Nanobody variants against a DUF2259 domain-containing protein

The nanobody covered a surface of glycine-rich loops and neighbouring strands, bearing both acidic and aromatic side chains, on a DUF2259 domain-containing protein from the Rhizobium/Agrobacterium group. All structures and outcomes described here came from computed predictions of the interface, and no affinity was measured.

Target sequence: MKKAGFFLSLITSGAACFAAPAHAGDIAAFQTIGFSKDGSVYAFEEYGVQDGSGFAYSNIYVIDTVKDTYLEGTPIRVLVKDEAVGVGAARAQALEKAAPLIEQHRLADNPGLLAAFNPVSDASGNPYQISYYAYAAAPPFGSPYRLGLEEVMQPAGEKCSSWTERSSTFKLKMLLQDGKNSDRIVYDEQRAPESRGCVTGYRLGGVVTHQGFGSNLHMALVTVLQHGFEGQNGRWIAVPVRP

Starting nanobody: EVQLVESGGGLVQPGGSLRLSCAASGFTFSKSIMSWVRQAPGKGLEWIGRIRQSGRAGYNPSLKSLVTISRDNSKNTLYLQMNSLRAEDTATYYCARYEFDDNDWFSDPFIGLKYWGQGTTVTVSS

The two are predicted to dock like this:
Amino acid sequence: MKKAGFFLSLITSGAACFAAPAHAGDIAAFQTIGFSKDGSVYAFEEYGVQDGSGFAYSNIYVIDTVKDTYLEGTPIRVLVKDEAVGVGAARAQALEKAAPLIEQHRLADNPGLLAAFNPVSDASGNPYQISYYAYAAAPPFGSPYRLGLEEVMQPAGEKCSSWTERSSTFKLKMLLQDGKNSDRIVYDEQRAPESRGCVTGYRLGGVVTHQGFGSNLHMALVTVLQHGFEGQNGRWIAVPVRP
Amino acid sequence: EVQLVESGGGLVQPGGSLRLSCAASGFTFSKSIMSWVRQAPGKGLEWIGRIRQSGRAGYNPSLKSLVTISRDNSKNTLYLQMNSLRAEDTATYYCARYEFDDNDWFSDPFIGLKYWGQGTTVTVSS
């Protein structure tokens, strides 16, 4: 006979009452909001449930694509501080706050094209390269592009050294542009902003192309991987590239 | 007024176990997110873990096998169970409460720890 009576008490003390363990990290979902007609403004949202708190969030970024800066009053950040409230409420609140900017720039009318999407969950995806056409056409219109991402390692700052040995920034290169090989640097980040927290890596997460007449604006989507309570978190940035 | 009072510290032998308590008042404990943090003599702060209002807990990976955080919302009390204690676990142990600003949510586990108790001292020694 097993250590019968006491083993049952061990089982009852532990197994029956365990809360589900926290998941590793929180990888935000991505959704384009759109472009201004001329492409000078681009907006997207990201949303999810924070790993540490269990609170739903939604962030809306509105980008000046010429200056590569956020418009005044953005990012809009909504955190619903009640674990019982779902992500739909956070998204609704953030979109309500963003509505004046969305309407002013007519972003909903110009969604652009999600030309390629390479989320962390895509097991077939290369985290450091993405190939795409700028237009959705069959047969393809134009020549393919390829973006490359290179991580540039740096010492972890004092704030992050308890969690990571090193930090990183990144560069983006056009590896293939209009059917021709290239090594042109199109983004070169010297320092990660403090708002990125403790960066552990990057993934080239997609491309959204502006579809305006004669436009050459491609928004490179990058997943920023960060240290988190139970593993890496993922958050999105969008970088204007003009190949 | 937020108050957090730790108790249950003391002398314990290596290999022993200890359960710390934190009595909370001055806020709605059942809606709170709580943390345990420790500081060994002459060292910096070390985050132990956090527990959500739901009772789901997350831990510092280096301590995950040694500690369990729990809560009893009917008693407004947070607990830290520590097992297989070693001399290096000698520290002052703090109970702390998260309060995030609407625009301030980072992945750093110390971000938002706004209210702290006075601490309780645990000494692991023969």
């Amino acid at each position: 006979m097993k250590k019968a009576g006491f083993f049952l008490s061990l089982i009852t003390s532990g197994a029956a009452c365990f809360a589900a363990p926290a998941h590793a990290g929180d990888i935000a979902a991505f959704q384009t909001i759109g472009f201004s007609k001329d492409g000078s403004v681009y907006a997207f949202e990201e949303y999810g449930v924070q790993d540490g708190s269990g609170f739903a969030y939604s962030n809306i970024y509105v980008i000046d694509t010429v200056k590569d800066t956020y418009l005044e009053g953005t990012p809009i950040r909504v955190l619903v501080k009640d674990e019982a409230v779902g992500v739909g409420a956070a998204r609704a609140q953030a979109l309500e706050k963003a509505a004046p900017l969305i309407e002013q720039h007519r972003l909903a009318d110009n969604p652009g094209l999600l030309a390629a999407f390479n989320p962390v969950s895509d097991a077939s995806g290369n985290p450091y390269q993405i190939s795409y056409y700028a237009y959705a056409a069959a047969p393809p219109f134009g020549s393919p592009y390829r973006l490359g991402l290179e991580e540039v390692m740096q010492p972890a700052g004092e704030k992050c050294s308890s969690w990571t040995e090193r930090s990183s920034t990144f560069k983006l290169k056009m590896l293939l542009q209009d059917g021709k090989n290239s090594d042109r640097i199109v983004y070169d980040e010297q320092r990660a902003p403090e708002s990125r927290g403790c960066v552990t890596g990057y993934r080239l997460g997609g491309v959204v192309t502006h579809q305006g007449f004669g436009s050459n604006l491609h928004m490179a989507l990058v997943t920023v991987l960060q240290h988190g309570f139970e593993g890496q978190n993922g958050r999105w940035i969008a970088v204007p590239v003009r190949p | 007024e937020v108050q957090l009072v730790e108790s249950g510290g003391g002398l314990v032998q290596p290999g022993g176990s200890l359960r710390l308590s934190c009595a909370a008042s001055g806020f709605t404990f059942s809606k709170s997110i709580m943390s345990w943090v420790r500081q060994a003599p002459g060292k910096g702060l070390e985050w132990i873990g956090r527990i959500r209002q739901s009772g789901r807990a997350g831990y510092n990976p280096s301590l995950k096998s040694l500690v369990t955080i729990s809560r009893d919302n009917s008693k407004n009390t947070l607990y830290l169970q520590m097992n297989s204690l070693r001399a290096e676990d000698t520290a002052t142990y703090y109970c702390a409460r998260y309060e995030f600003d609407d625009n301030d949510w980072f992945s750093d586990p110390f971000i938002g720890l706004k209210y702290w108790g006075q601490g309780t001292t645990v000494t692991v020694s023969s």

In the starting model, binder R52 in CDR2 hydrogen-bonded to the backbone of target D51 and G52, lay against target S53 and G54, and formed a salt bridge with target E83. Binder I33 in CDR1, R50 in CDR2 and F100 in CDR3 also met the loop around target S53. Target F229 was contacted by binder W47, R50 and P109, and target W163 by binder P109 and F110. Each round mutated the best design so far and was judged against it.

Round 1 introduced D102→P/F106→Y in CDR3, and the modelled interface improved. Binder D102 had only grazed target R77, L79 and K81, whereas proline rested against R77 and L79. Binder F106 had lacked a steady partner, but tyrosine reached target F229. The pose shifted, bringing binder Y98 onto target F229 and binder W105 onto target G197. Proline may have stiffened the loop in a useful shape, although the two effects were not separated. Both mutations were carried forward.

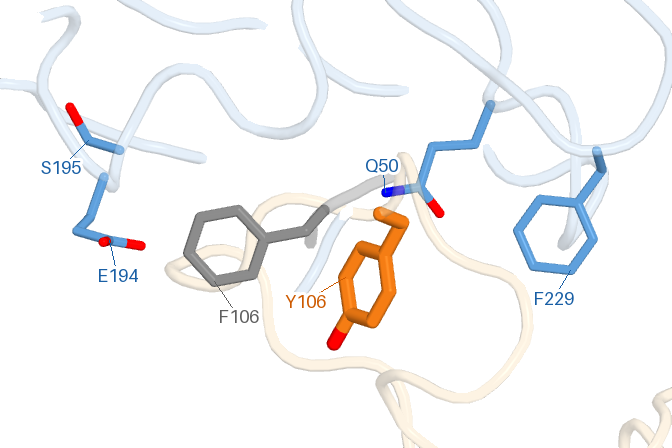
F106→Y is shown with the old side chain in gray, the new one in orange, and target Q50, E194, S195 and F229 in blue. Throughout, dashed lines are the polar contacts of just the one model drawn; the text counts only contacts that most of the models share.

With R52→T in round 2, the modelled interface deteriorated sharply. Threonine could hydrogen-bond to target E83, but the salt bridge disappeared, as did arginine's contacts along target D51 to G54. Binder D108 also left target W163. A short, neutral side chain probably could not span the loop backbone and the carboxylate as arginine had.

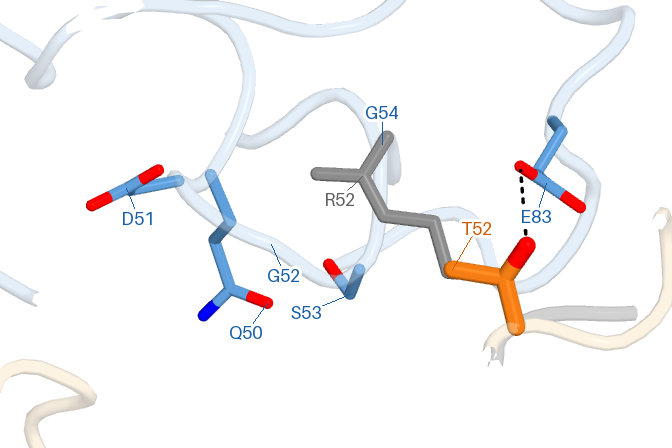
R52→T is shown beside target Q50 to G54 and E83.

Round 3 combined R50→N/R52→L/F100→Y/W105→N, and the modelled interface deteriorated greatly. Both binder arginines had bonded to the backbone of target D51 and G52, with R50 also pairing with target E230. Binder F100 had lain against target S53, and binder W105 against target R196, G197, Q226 and R235. The variant could not be placed reliably, so its contacts were unknown. Losing R52 was a plausible cause, given round 2, but the other mutations could not be judged individually.

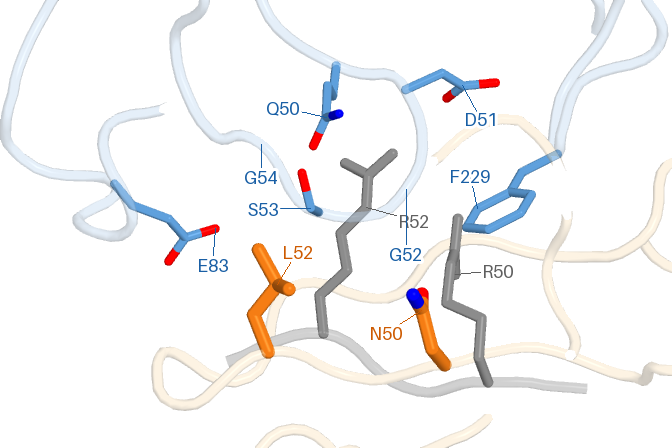
R52→L and R50→N appear with target Q50 to G54, E83 and F229.

The single mutation R52→H in round 4 made the modelled interface deteriorate severely, and no dependable pose emerged. Histidine can donate hydrogen bonds, but it is shorter than arginine and mostly uncharged at neutral pH. It was therefore probably a poor substitute between the target loop and target E83.

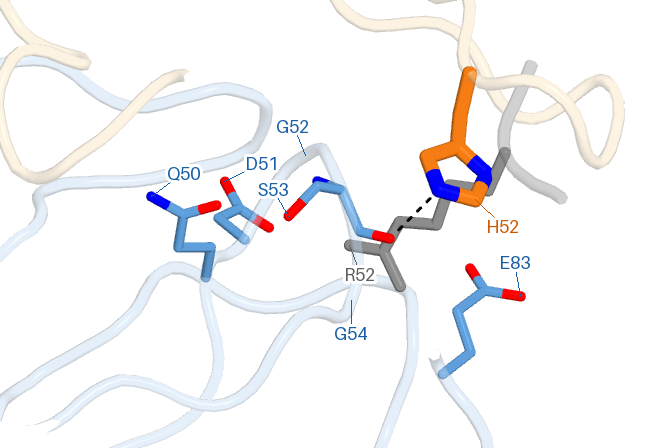
R52→H is drawn among target Q50 to G54 and E83.

Round 5 tested N103→D/F110→L, which left the modelled interface essentially unchanged. Binder position 103 brushed target R77 with either side chain. Leucine gave up the contact that binder F110 had made with target W163, while binder I111 gained one with target K159. The aromatic ring thus seemed dispensable, or its loss was offset. Neither mutation was kept from this round.

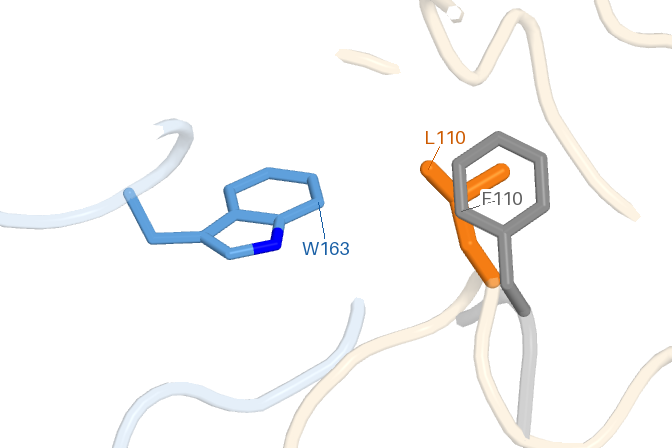
F110→L is shown next to target W163.

After G58→L/Y98→R/N103→E/P109→R in round 6, the modelled interface deteriorated markedly. Binder Y98 had rested on target F229, and binder P109 on target W163 and F229, while binder G58 and N103 had only skirted target E230 and R77, respectively. The variant had no trustworthy pose. Long, charged arginines may have suited the aromatic patch poorly, although no single mutation could be blamed.

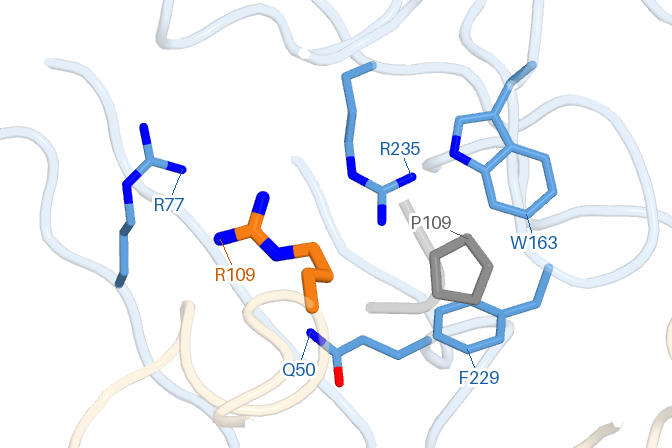
P109→R is shown with the variant laid onto the earlier design's pose, near target Q50, R77, W163, F229 and R235.

Round 7 paired R52→N with W105→F, and the modelled interface deteriorated steeply. No reliable placement was found. Asparagine lacks the reach and charge that binder R52 had used at target E83, and phenylalanine lacks the ring NH available to binder W105 for its hydrogen bond with target Q226. The earlier single mutations suggested that losing arginine could have been enough.

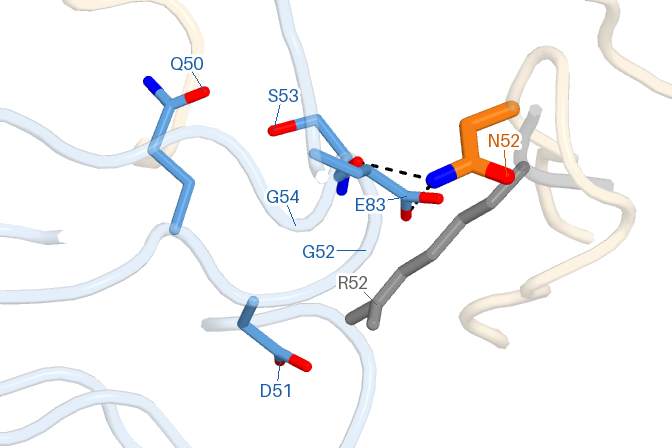
R52→N appears alongside target Q50 to G54 and E83.

In round 8, I33→V shortened a CDR1 side chain, and the modelled interface improved. Valine sat against target S53 and F55 just as isoleucine had. Elsewhere, binder Q53 gained a hydrogen bond to the backbone of target K81, and binder P102 lost contact with target L79. The smaller branched residue may have let neighbouring loops settle while preserving the hydrophobic contact. This variant became the best design so far.

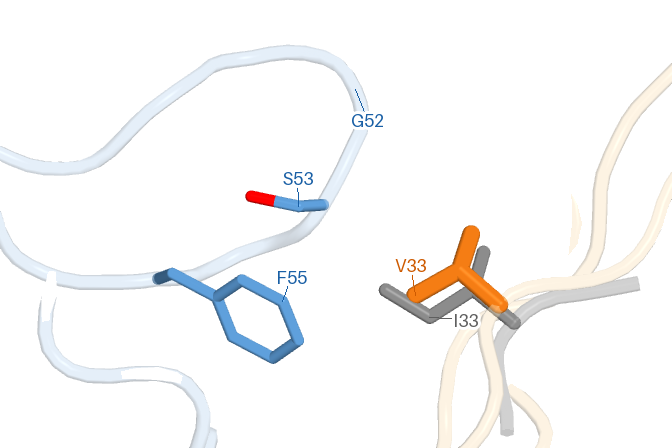
I33→V is shown with target G52, S53 and F55.

Round 9 reversed a charge with R52→E, and the modelled interface deteriorated drastically, leaving no credible pose. The glutamate side chain cannot donate the hydrogen bonds that arginine had made to the backbone of target D51 and G52, and it would be expected to repel target E83.

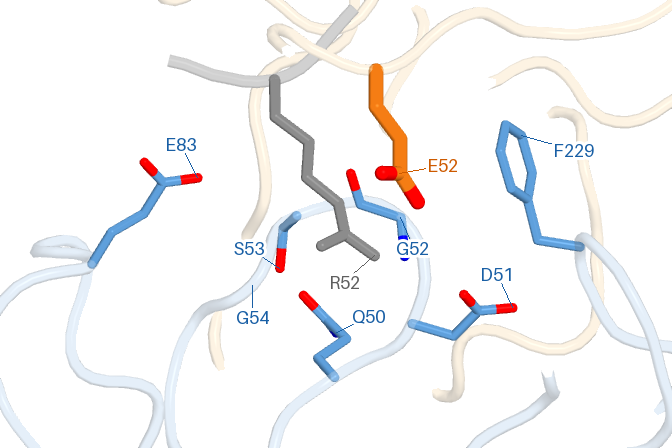
R52→E is drawn with target Q50 to G54, E83 and F229.

N103→E followed in round 10, where the modelled interface deteriorated substantially. Both side chains made only glancing contact with target R77, but the pose moved, separating binder W105 from target R235 and binder F110 from target W163. The local contacts did not explain so large an effect, especially as the similarly charged aspartate had been tolerated in round 5.

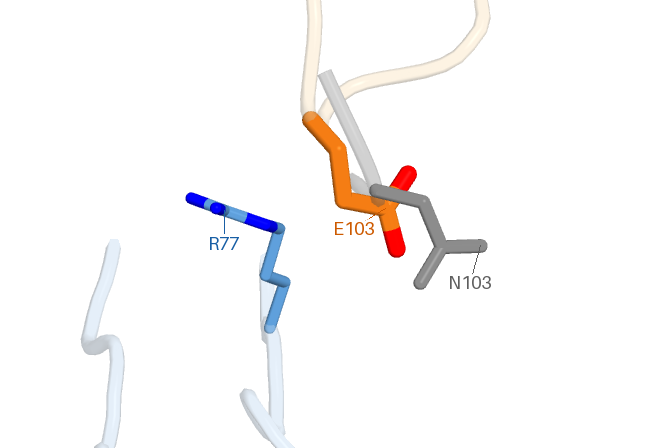
N103→E is shown beside target R77.

Round 11 made the mutation Y98→E, and the modelled interface deteriorated. Tyrosine had leaned on target F229, whereas glutamate found no lasting partner. The salt bridge from binder R50 to target E230 and the hydrogen bond from binder Q53 to target K81 also vanished. The target's phenyl ring probably favored another ring over a carboxylate, which is costly to remove from water.

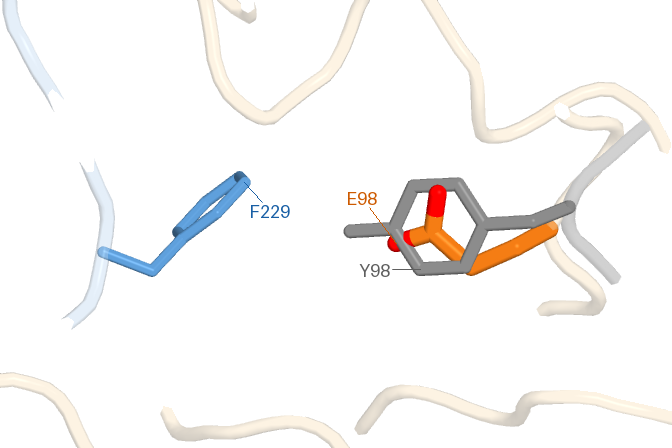
Y98→E appears next to target F229.

With R56→K in round 12, the modelled interface held about level. This CDR2 arginine had only brushed target A22, and lysine made no consistent contact, although binder P102 regained target L79. The position appeared peripheral, and the best design so far stayed as it was.

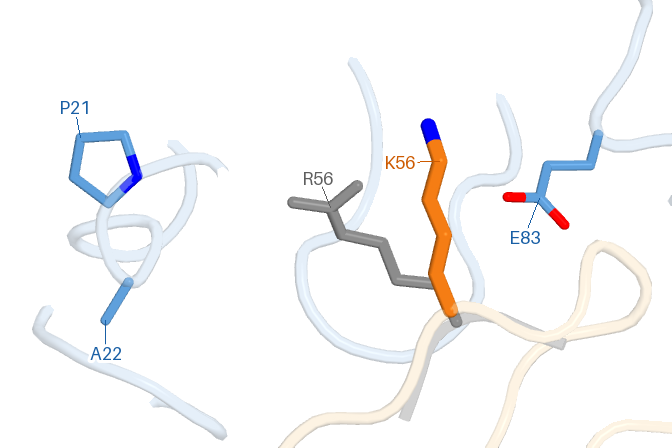
R56→K is shown with target P21, A22 and E83.

Round 13 applied R56→M/P102→D, and the modelled interface deteriorated. Methionine grazed target C17 in place of A22, and aspartate kept proline's contact with target R77. Binder K31 and Q53 gained polar contacts with target D82, but binder Q53 lost its hold on target F55 and the K81 backbone. Restoring the starting aspartate may have loosened CDR3, in keeping with round 1, although a cost from methionine could not be excluded.

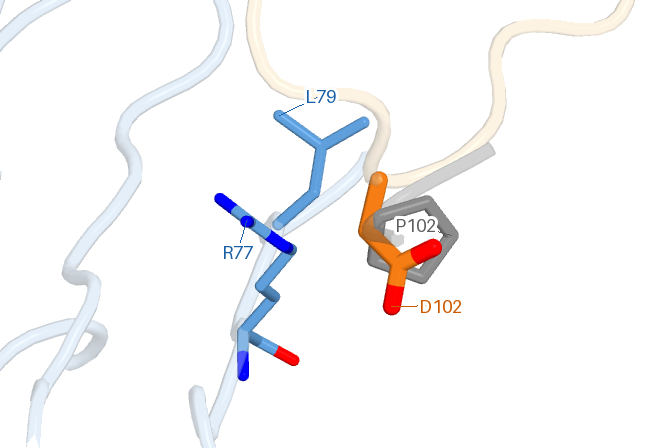
P102→D is drawn beside target R77 and L79.

Under Y98→K/E99→R/N103→G/W105→Y in round 14, the modelled interface deteriorated heavily. Binder Y98 had contacted target F229, binder E99 had formed a salt bridge with target K81, and binder W105 had lain against target R235. The variant's position was too uncertain for new contacts to be assigned. Arginine could have repelled target K81, and glycine could have made the loop more flexible, but neither explanation was tested alone.

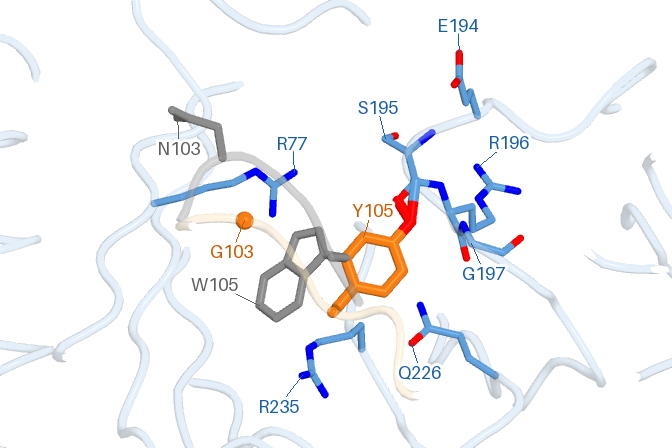
W105→Y and N103→G appear with target R77, E194 to G197, Q226 and R235.

Round 15 brought together R50→N/R56→K/F110→L/I111→D, and the modelled interface improved. Binder I111 had lacked a stable contact, whereas aspartate formed a salt bridge with target K159. Binder N50 kept a hydrogen bond to the backbone of target G52 but gave up arginine's contacts with target D51, F229 and E230. Binder L110 left target W163, and binder K56 had no regular partner. Elsewhere, the backbone of binder S107 gained a hydrogen bond to target H227, while binder R52 lost its bond to target D51.

R56→K alone and F110→L in a pair had previously made little difference, so the new salt bridge was a plausible contributor, though its effect was not separated from that of R50→N. The result also suggested that R50→N had not been the main problem in round 3. All four mutations were carried forward.

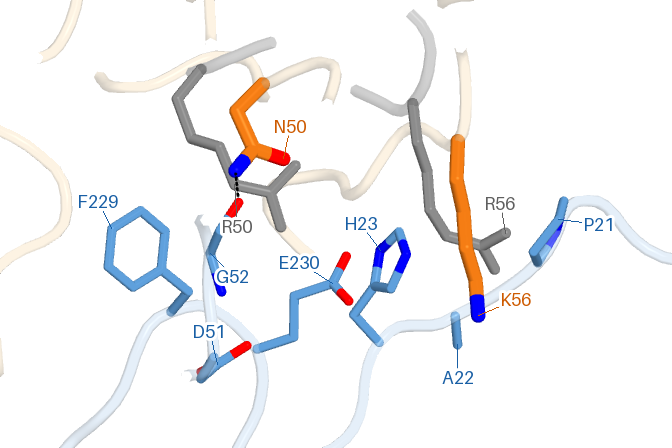
R50→N and R56→K are shown with target P21 to H23, D51, G52, F229 and E230.

When round 16 introduced V33→S, the modelled interface deteriorated. Serine did not maintain valine's contacts with target S53 and F55, and binder Q53 lost its hydrogen bonds to the backbone of target K81 and E83. Together with round 8, this suggested that the site favored a compact side chain that still offered a nonpolar surface.

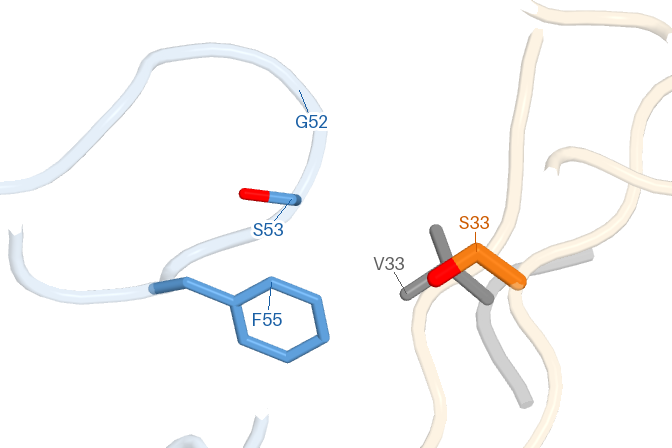
V33→S appears beside target G52, S53 and F55.

Round 17 altered CDR3 with S107→L/P109→T, and the modelled interface deteriorated. Binder S107 had hydrogen-bonded to target C198 and H227, whereas leucine lay against target Q50 in a shifted pose. Binder P109 had fitted against target W163 and F229, but threonine only skimmed F229. Binder L110 replaced D108 at target W163, and binder Y106 reached target G197. These gains apparently did not offset the losses, which could not be assigned to either mutation alone.

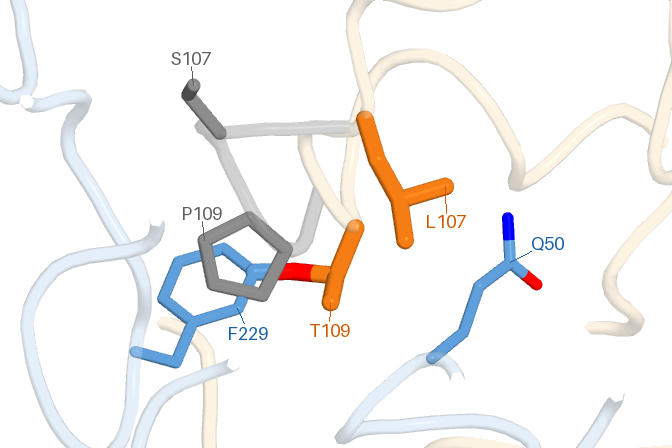
S107→L and P109→T are shown with the old binder laid onto the new pose, near target Q50 and F229.

The best design overall came from round 15 and carried I33→V/R50→N/R56→K/D102→P/F106→Y/F110→L/I111→D. Its modelled interface was greatly improved over the start and was predicted with moderate confidence.

Final nanobody: EVQLVESGGGLVQPGGSLRLSCAASGFTFSKSVMSWVRQAPGKGLEWIGNIRQSGKAGYNPSLKSLVTISRDNSKNTLYLQMNSLRAEDTATYYCARYEFDPNDWYSDPLDGLKYWGQGTTVTVSS

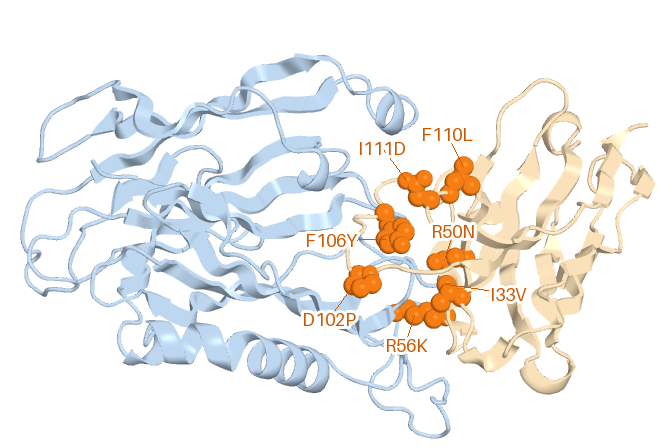
The whole final complex is shown with the target in pale blue, the binder in pale orange, and side chains that differ from the start as orange spheres.

The predictions most clearly favored arginine at binder position 52, lying along target S53 and G54 and pairing with target E83, which binder Q53 and S54 also engaged. They preferred a compact hydrophobic valine at binder position 33 against target F55, and tyrosine over glutamate at binder position 98 against target F229. Binder W47 and F100 also contacted that ring in the final model. With less certainty, because the mutations came in groups, the predictions favored prolines at binder positions 102 and 109, a small hydrogen-bonding residue at 107, and an acidic residue at 111 facing target K159. Binder positions 50, 56 and 110 accepted the substitutions retained. The predictions argued against replacing binder R52, putting serine at 33 or glutamate at 103, and presenting charged side chains at 98 or 109 to the target's aromatic patch.